Client: A lone phenylalanine, sharing a stretch of β-strands with glutamates and histidines, marks this site on the minor capsid protein from the Terrabacteria group.

The target sequence is: MMPIPRRLLRQACTVRVPRDSFYRGEYEEPVTIGRVCYEPASSIGGTANSGGSPHQEQNPVRGTLFIDPRASEGAFEVPAGSLVKVDGMETEAVVRECAAIMCGGRVHHWEVVLK

The starting design, a helical minibinder of 65 residues, is: MSFEEELREMLRRLREEDGFSAEELAIVEATAREQTANLSPEQAKEYLPISLRYLARLARVAARQ

Consultant: That phenylalanine is the target's Phe66. All the structures and binding effects we discuss are computed, and it would take experiments to confirm them.

Client: In the first round, what happens to binding with Thr31→Asn in the binder?

Consultant: It is predicted to rise sharply. On helix 2, Thr31 rests against target Pro5 and hydrogen bonds to target Arg7. Asparagine does the same and also reaches target Leu8, while binder Leu55 settles against Pro5. A closer fit around this segment probably explains the gain. This becomes the working design.

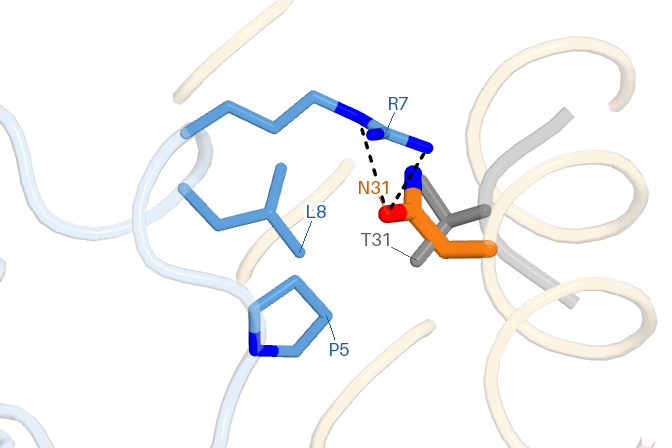
Thr31→Asn, with the old side chain in gray, the new one in orange, and target Pro5, Arg7 and Leu8 in blue. The close-ups each come from a single predicted structure, whose polar contacts are dashed; the text follows the consensus of the predictions, so the two can differ.

Client: Up, down or flat: how do Ile27→Val, Ala30→Met, Asn31→Tyr and Tyr47→His together affect binding?

Consultant: Down, by prediction, so none is kept. Binder positions 27 and 30 lose their faint contacts with target Leu8 and Arg7, though Tyr31 retains the hydrogen bond to Arg7. His47 leaves target Cys103 and His108 to lie against Met1 and Met2. Other binder residues pick up Cys103 and His108, and no single substitution can be blamed.

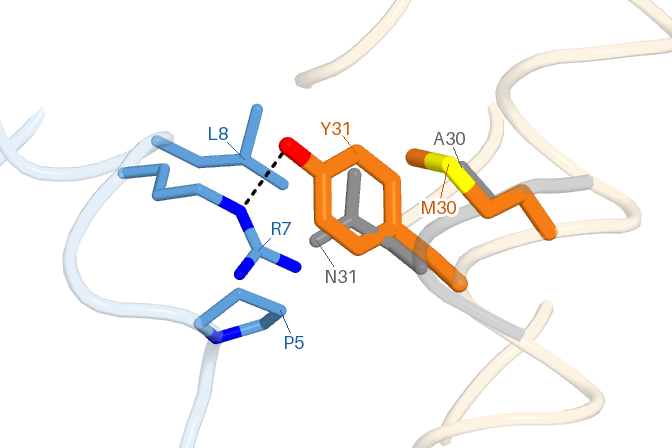
Asn31→Tyr and Ala30→Met beside target Pro5, Arg7 and Leu8.

Client: Is Asp18→Asn a neutral change for binding?

Consultant: Yes, it is predicted to be neutral. Neither side chain makes a lasting contact with the target from this spot on helix 1, so the charge seems to matter little. The working design keeps Asp18.

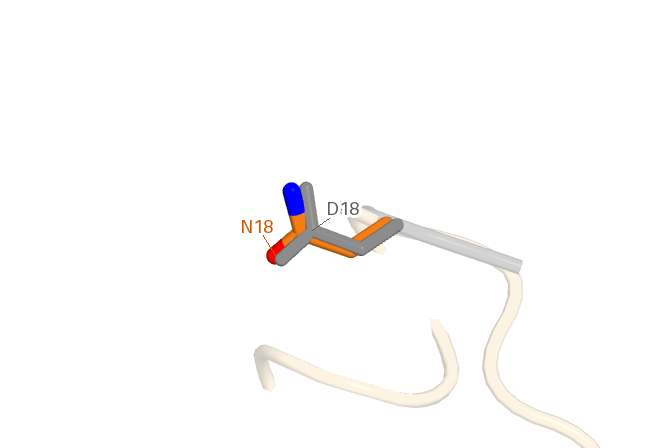
Asp18→Asn, with no target residue near enough to draw.

Client: What does Val61→Tyr do to binding?

Consultant: Predicted binding falls steeply, and the variant cannot be placed reliably on the target. Val61, on helix 3, sits against target Cys37 and Glu39. I infer that there is too little room there for an aromatic ring. Valine stays.

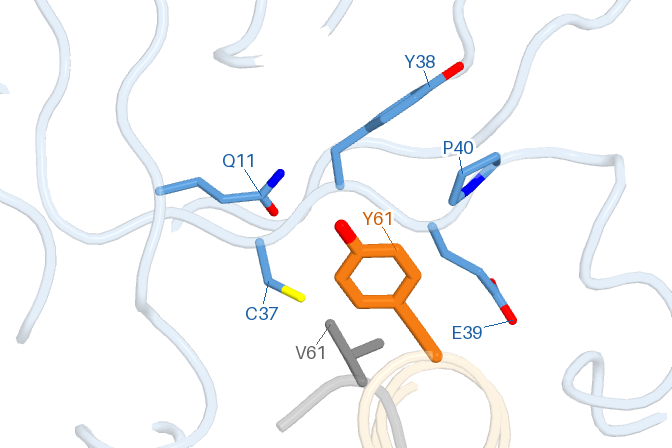
Val61→Tyr with target Gln11, Cys37, Tyr38, Glu39 and Pro40.

Client: Does Asn31→Trp send binding up, send it down or leave it flat?

Consultant: Far down, in the prediction. Asparagine fits against target Pro5 and Leu8 and hydrogen bonds to Arg7, whereas tryptophan yields no trustworthy complex. The indole is probably too bulky, which would fit the earlier setback in the variant containing Tyr31. Asn31 remains.

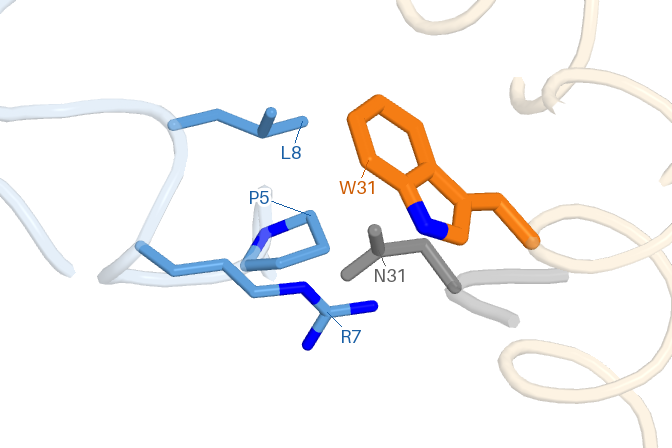
Asn31→Trp next to target Pro5, Arg7 and Leu8.

Client: Is Arg64→His neutral as far as binding goes?

Consultant: Yes, computed binding is about the same. Arg64, at the end of helix 3, only grazes target Ser43, and histidine finds no regular partner. There is apparently little to lose, and the working design is unchanged.

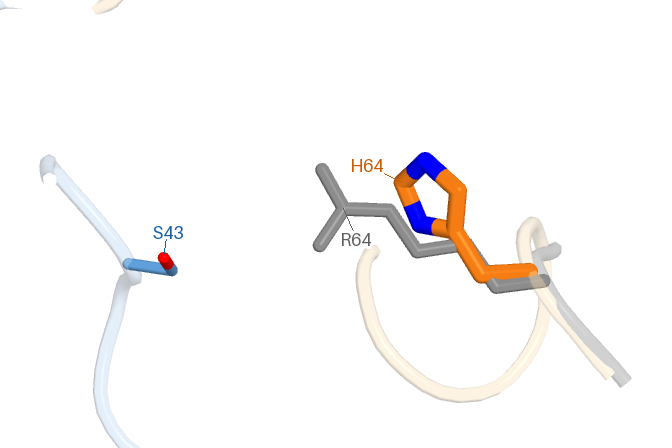
Arg64→His near target Ser43.

Client: What happens to binding in the Glu34→Leu variant?

Consultant: It is expected to go down. Binder Glu34 forms a salt bridge with target Arg7. Leucine has no charge to offer and merely brushes target Met2, and binder Asn31 loses its hydrogen bond to Arg7 as well. In this arrangement, that arginine seems to want polar partners. Glu34 is retained.

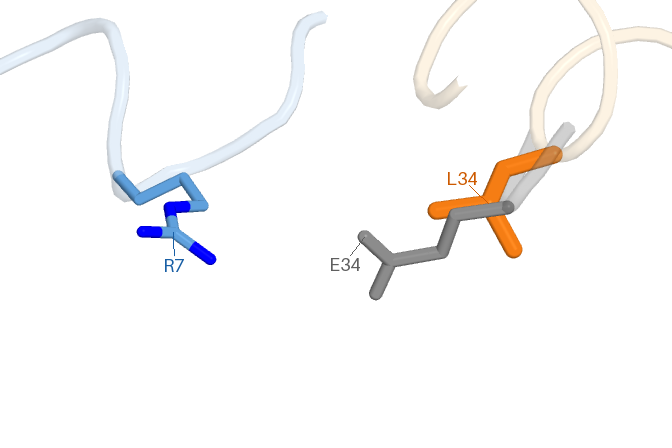
Glu34→Leu with target Arg7.

Client: Up, down or flat for Arg57→Ser?

Consultant: Down, by a large predicted margin. Arg57 lies across target Phe66 and forms salt bridges with target Glu39 and Glu111. Serine still touches Phe66 but is short and uncharged. The binder shifts, and its helix 2 loses polar links to target Arg7 and the backbone of Pro3. That suggests Arg57 helps position the whole binder, and it stays.

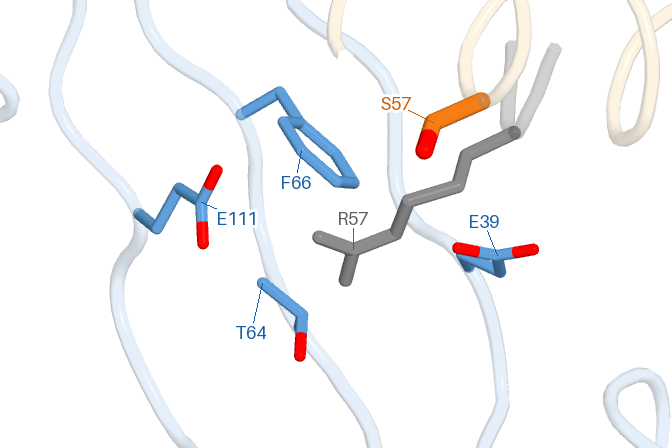
Arg57→Ser among target Glu39, Thr64, Phe66 and Glu111.

Client: This round combines Asp18→Asn, Ala30→Arg, Gln43→Glu and Tyr47→Phe. Is that neutral?

Consultant: No, it is predicted to be beneficial, and all four enter the working design. Phe47 gives up tyrosine's hydrogen bonds to target His108 and the Met2 backbone, and nestles against Met1, Cys103 and His108. Binder Glu43 skims target Met1, Asn18 has no stable contact, and Arg30 comes near target Arg7, a normally unfavorable pairing of like charges.

Elsewhere, binder Leu39 meets target Met1, binder Tyr54 gains contact with target Phe66, and binder Arg53 forms a salt bridge with target Glu111. These gains may outweigh the repulsion, but the credit belongs to the set.

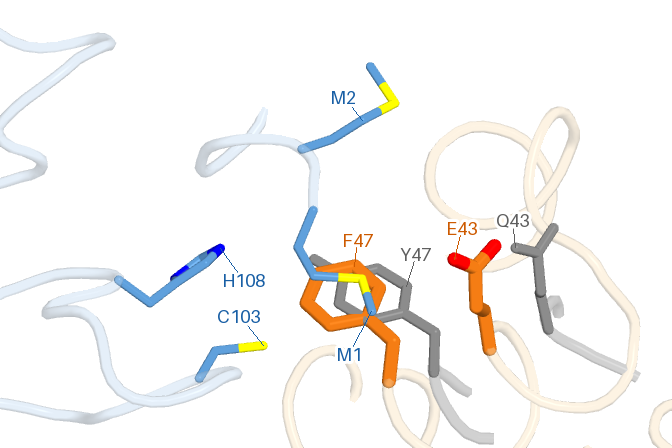
Tyr47→Phe and Gln43→Glu with target Met1, Met2, Cys103 and His108.

Client: What happens to binding with the reversal Glu43→Gln?

Consultant: It is predicted to stay put. Either residue makes only glancing contact with target Met1, so this charge is unlikely to account for the previous gain. The working design keeps Glu43.

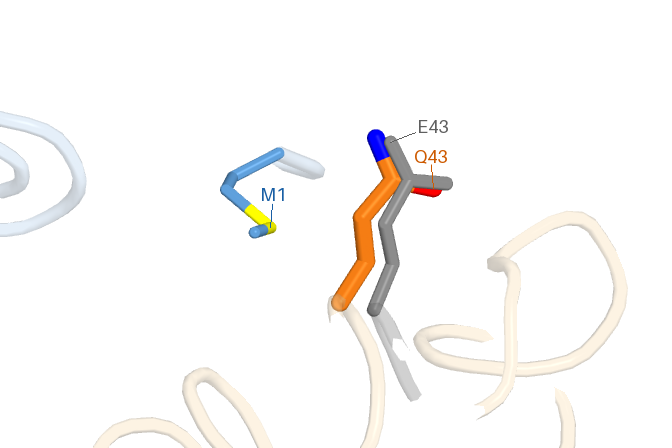
Glu43→Gln near target Met1.

Client: Up, down or flat with Glu34→Leu, Arg53→Val, Arg60→Ser and Ala62→Gln?

Consultant: Far down, as computed, with no dependable bound arrangement. The set removes the charges that pair binder Glu34 with target Arg7 and binder Arg53 with target Glu111. Arg60 only skirts target Ser43, as Ala62 does target Leu8 and Arg10. The lost salt bridges are a plausible cause, though only Glu34→Leu has a predicted cost on its own. Nothing is carried forward.

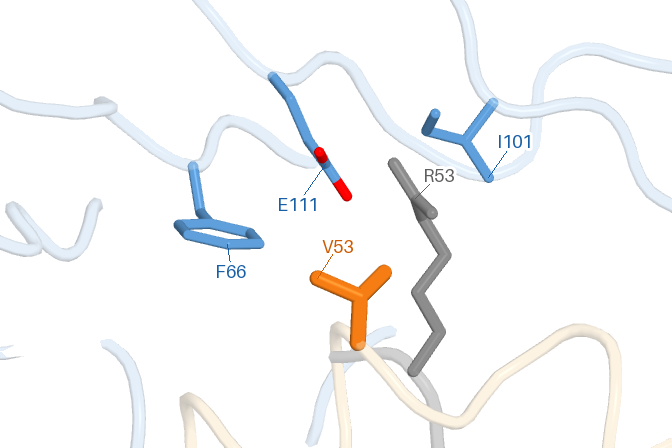
Arg53→Val laid onto the earlier design's pose, with target Phe66, Ile101 and Glu111.

Client: Is Leu55→Ala a neutral substitution?

Consultant: No, it is predicted to be highly detrimental. Leu55 leans on target Pro5, and alanine falls short of the target. Binder Tyr54 picks up Pro5, but binder Leu39 loses target Met1 and binder Leu58 loses target Ile4. Leucine's bulk appears to support the hydrophobic fit along the target's N-terminal segment, and it is retained.

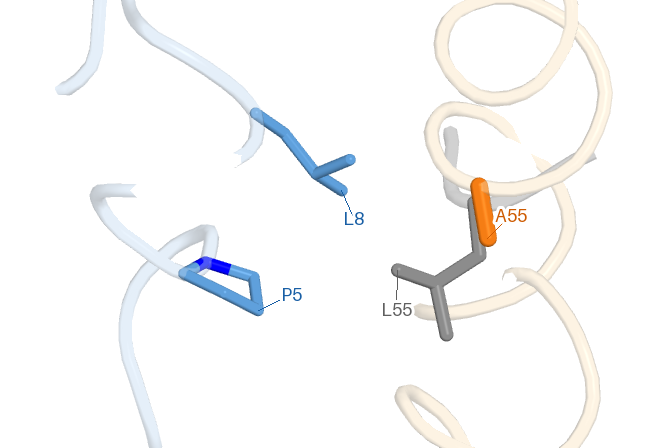
Leu55→Ala beside target Pro5 and Leu8.

Client: What becomes of binding with Glu34→Asp, Leu39→Trp, Arg53→Asn and Tyr54→Met?

Consultant: Modelled binding drops a long way, so the working design stands. Asp34 preserves the salt bridge to target Arg7, and position 39 trades target Met1 for Met2. Asn53 loses target Glu111, while Met54 keeps target Ile4, His108 and His109 but misses Phe66. Binder Arg57 also loses a hydrogen bond to target Thr64. I suspect the lost charge and aromatic contact on the strands, but this round cannot separate the substitutions.

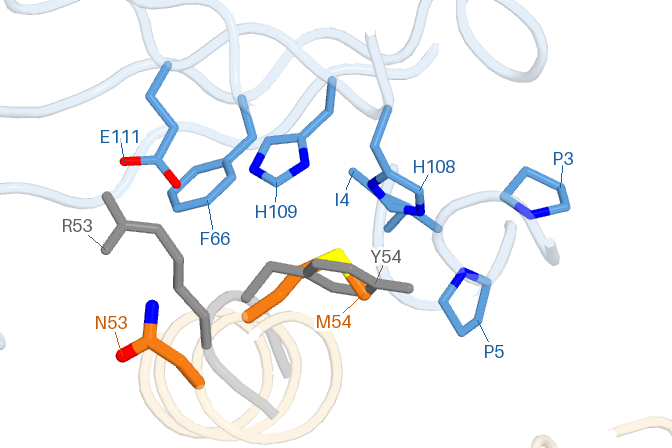
Tyr54→Met and Arg53→Asn with target residues including Ile4, Phe66, His108, His109 and Glu111.

Client: How does Leu52→Glu affect binding: up, down or flat?

Consultant: Up, according to the prediction, and it joins the working design. Neither residue holds a contact with the target, so local contacts don't explain it. The binder does shift: its Phe20 now meets target Pro5 and Leu8, its Glu24 meets Pro5, and its Arg30 no longer sits close to the positive charge of target Arg7.

Binder Asn31 leaves Pro5 and Arg7 and, along with Glu34, now engages target Arg70. The new seating may be the source of the gain.

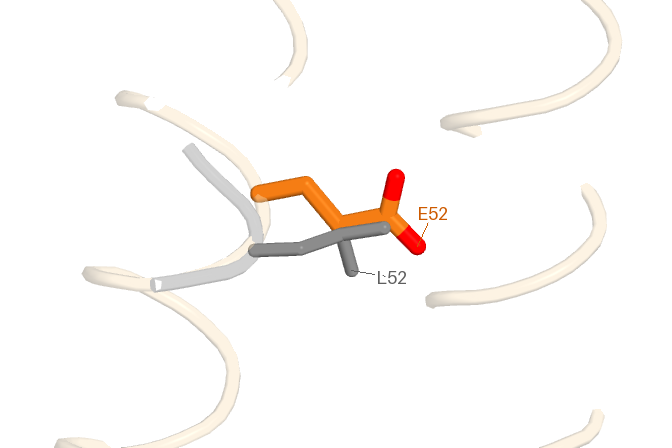
Leu52→Glu, with no target residue close enough to show.

Client: Is Glu34→Arg neutral for binding?

Consultant: Yes, the prediction is about level. The salt bridge to target Arg70 goes, Arg34 finds no stable partner, and binder Asn31 loses its hydrogen bond to Arg70. However, binder Gln35 takes up a hydrogen bond to Arg70 and binder Arg64 engages target Ser43, which may compensate. Glu34 stays, though it seems less important than when it faces Arg7.

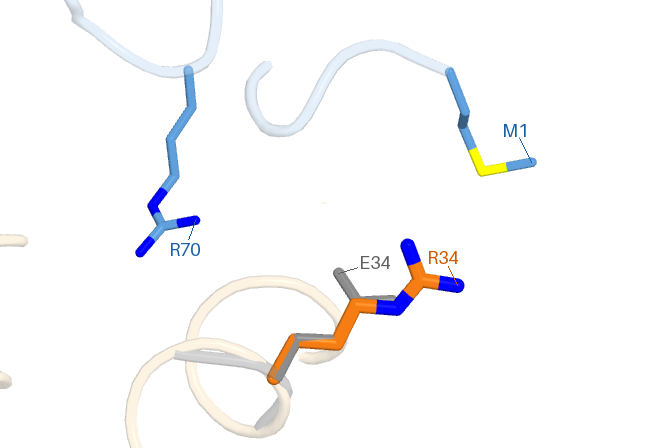
Glu34→Arg with target Met1 and Arg70.

Client: What happens to binding with Ile27→Leu, Ser51→Gln, Val61→Ile and Ala62→Glu?

Consultant: It is expected to stay about the same, and the set is not adopted. Leu27 adds target Pro3 to Ile4 and Pro5, Gln51 hydrogen bonds to target His108, Ile61 reaches target Phe66, and Glu62 forms salt bridges with target Arg7 and Arg10. Other polar links rearrange, with binder Arg30 losing the target's Met2 backbone and binder Asn31 and Glu34 losing target Arg70. The gains and losses may cancel, so new contacts alone are no proof of improvement.

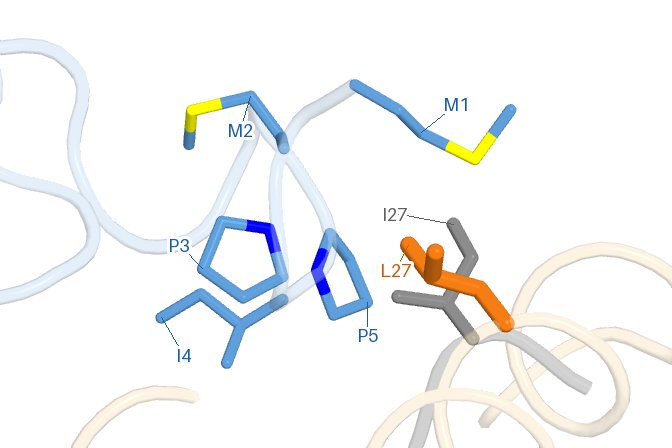
Ile27→Leu alongside target Met1, Met2, Pro3, Ile4 and Pro5.

Client: Up, down or flat for Glu43→Trp, Glu46→Leu, Arg53→Gln and Leu58→Tyr?

Consultant: Steeply down, by prediction, and no credible complex emerges. In the working design, Glu43 hardly reaches target Gly104 and Glu46 has no persistent contact. Arg53, however, pairs with target Glu111, and Leu58 sits among target Leu8, Leu9, Cys37 and Phe66. Crowding that hydrophobic patch with tyrosine while removing a salt bridge could explain the fall, though neither effect is isolated. The set is dropped.

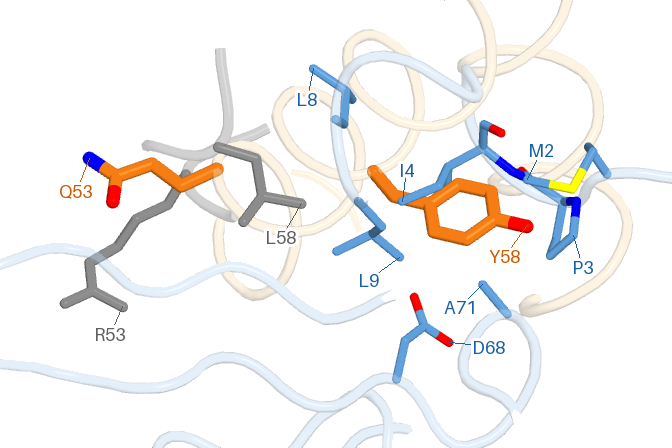
Leu58→Tyr and Arg53→Gln laid onto the earlier design's pose, with target residues including Ile4, Leu8, Leu9 and Asp68.

Client: Which design comes out best overall?

Consultant: The one carrying Asp18→Asn, Ala30→Arg, Thr31→Asn, Gln43→Glu, Tyr47→Phe and Leu52→Glu, which is predicted to bind far better than the start.

Its sequence is: MSFEEELREMLRRLREENGFSAEELAIVERNAREQTANLSPEEAKEFLPISERYLARLARVAARQ

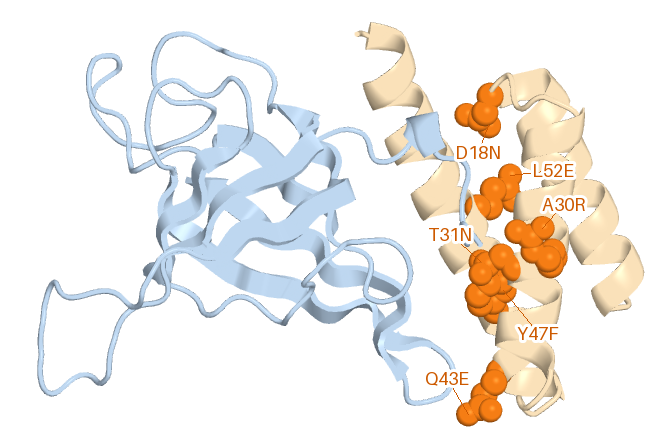
The whole final complex, with the target in pale blue, the binder in pale orange and the side chains that differ from the start as orange spheres.

Client: So what does this target want from a binder?

Consultant: The predictions favor a hydrophobic face on binder helix 3 with positive charge beside it. That means leucines at 55 and 58 for the patch around target Ile4 and Leu8, aromatic Tyr54 against target Phe66, His108 and His109, and Phe47 with Ile50 over target Cys103 and His108. Position 61 suits a compact branched residue. Arg57 should reach target Glu39 and Glu111, with Arg53 also pairing with Glu111. The evidence for binder positions 47, 53, 54 and 58 comes only from contacts and combined substitutions, and for 50 from contacts alone.

On and before helix 2, they favor nonpolar Phe20, Ile27 and Val28 around target Pro5, and a small polar asparagine at 31. Target Arg7 appears to want an acidic partner, supplied by binder Glu34 at first and by Glu24 after the shift.

They argue against tryptophan at binder position 31, tyrosine at 61, trimming Leu55 to alanine and removing the charges that face the target's glutamates. Binder positions 18, 43 and 64 tolerate the single substitutions tried, but position 52 shows that even a residue outside the interface can change how the binder is predicted to sit.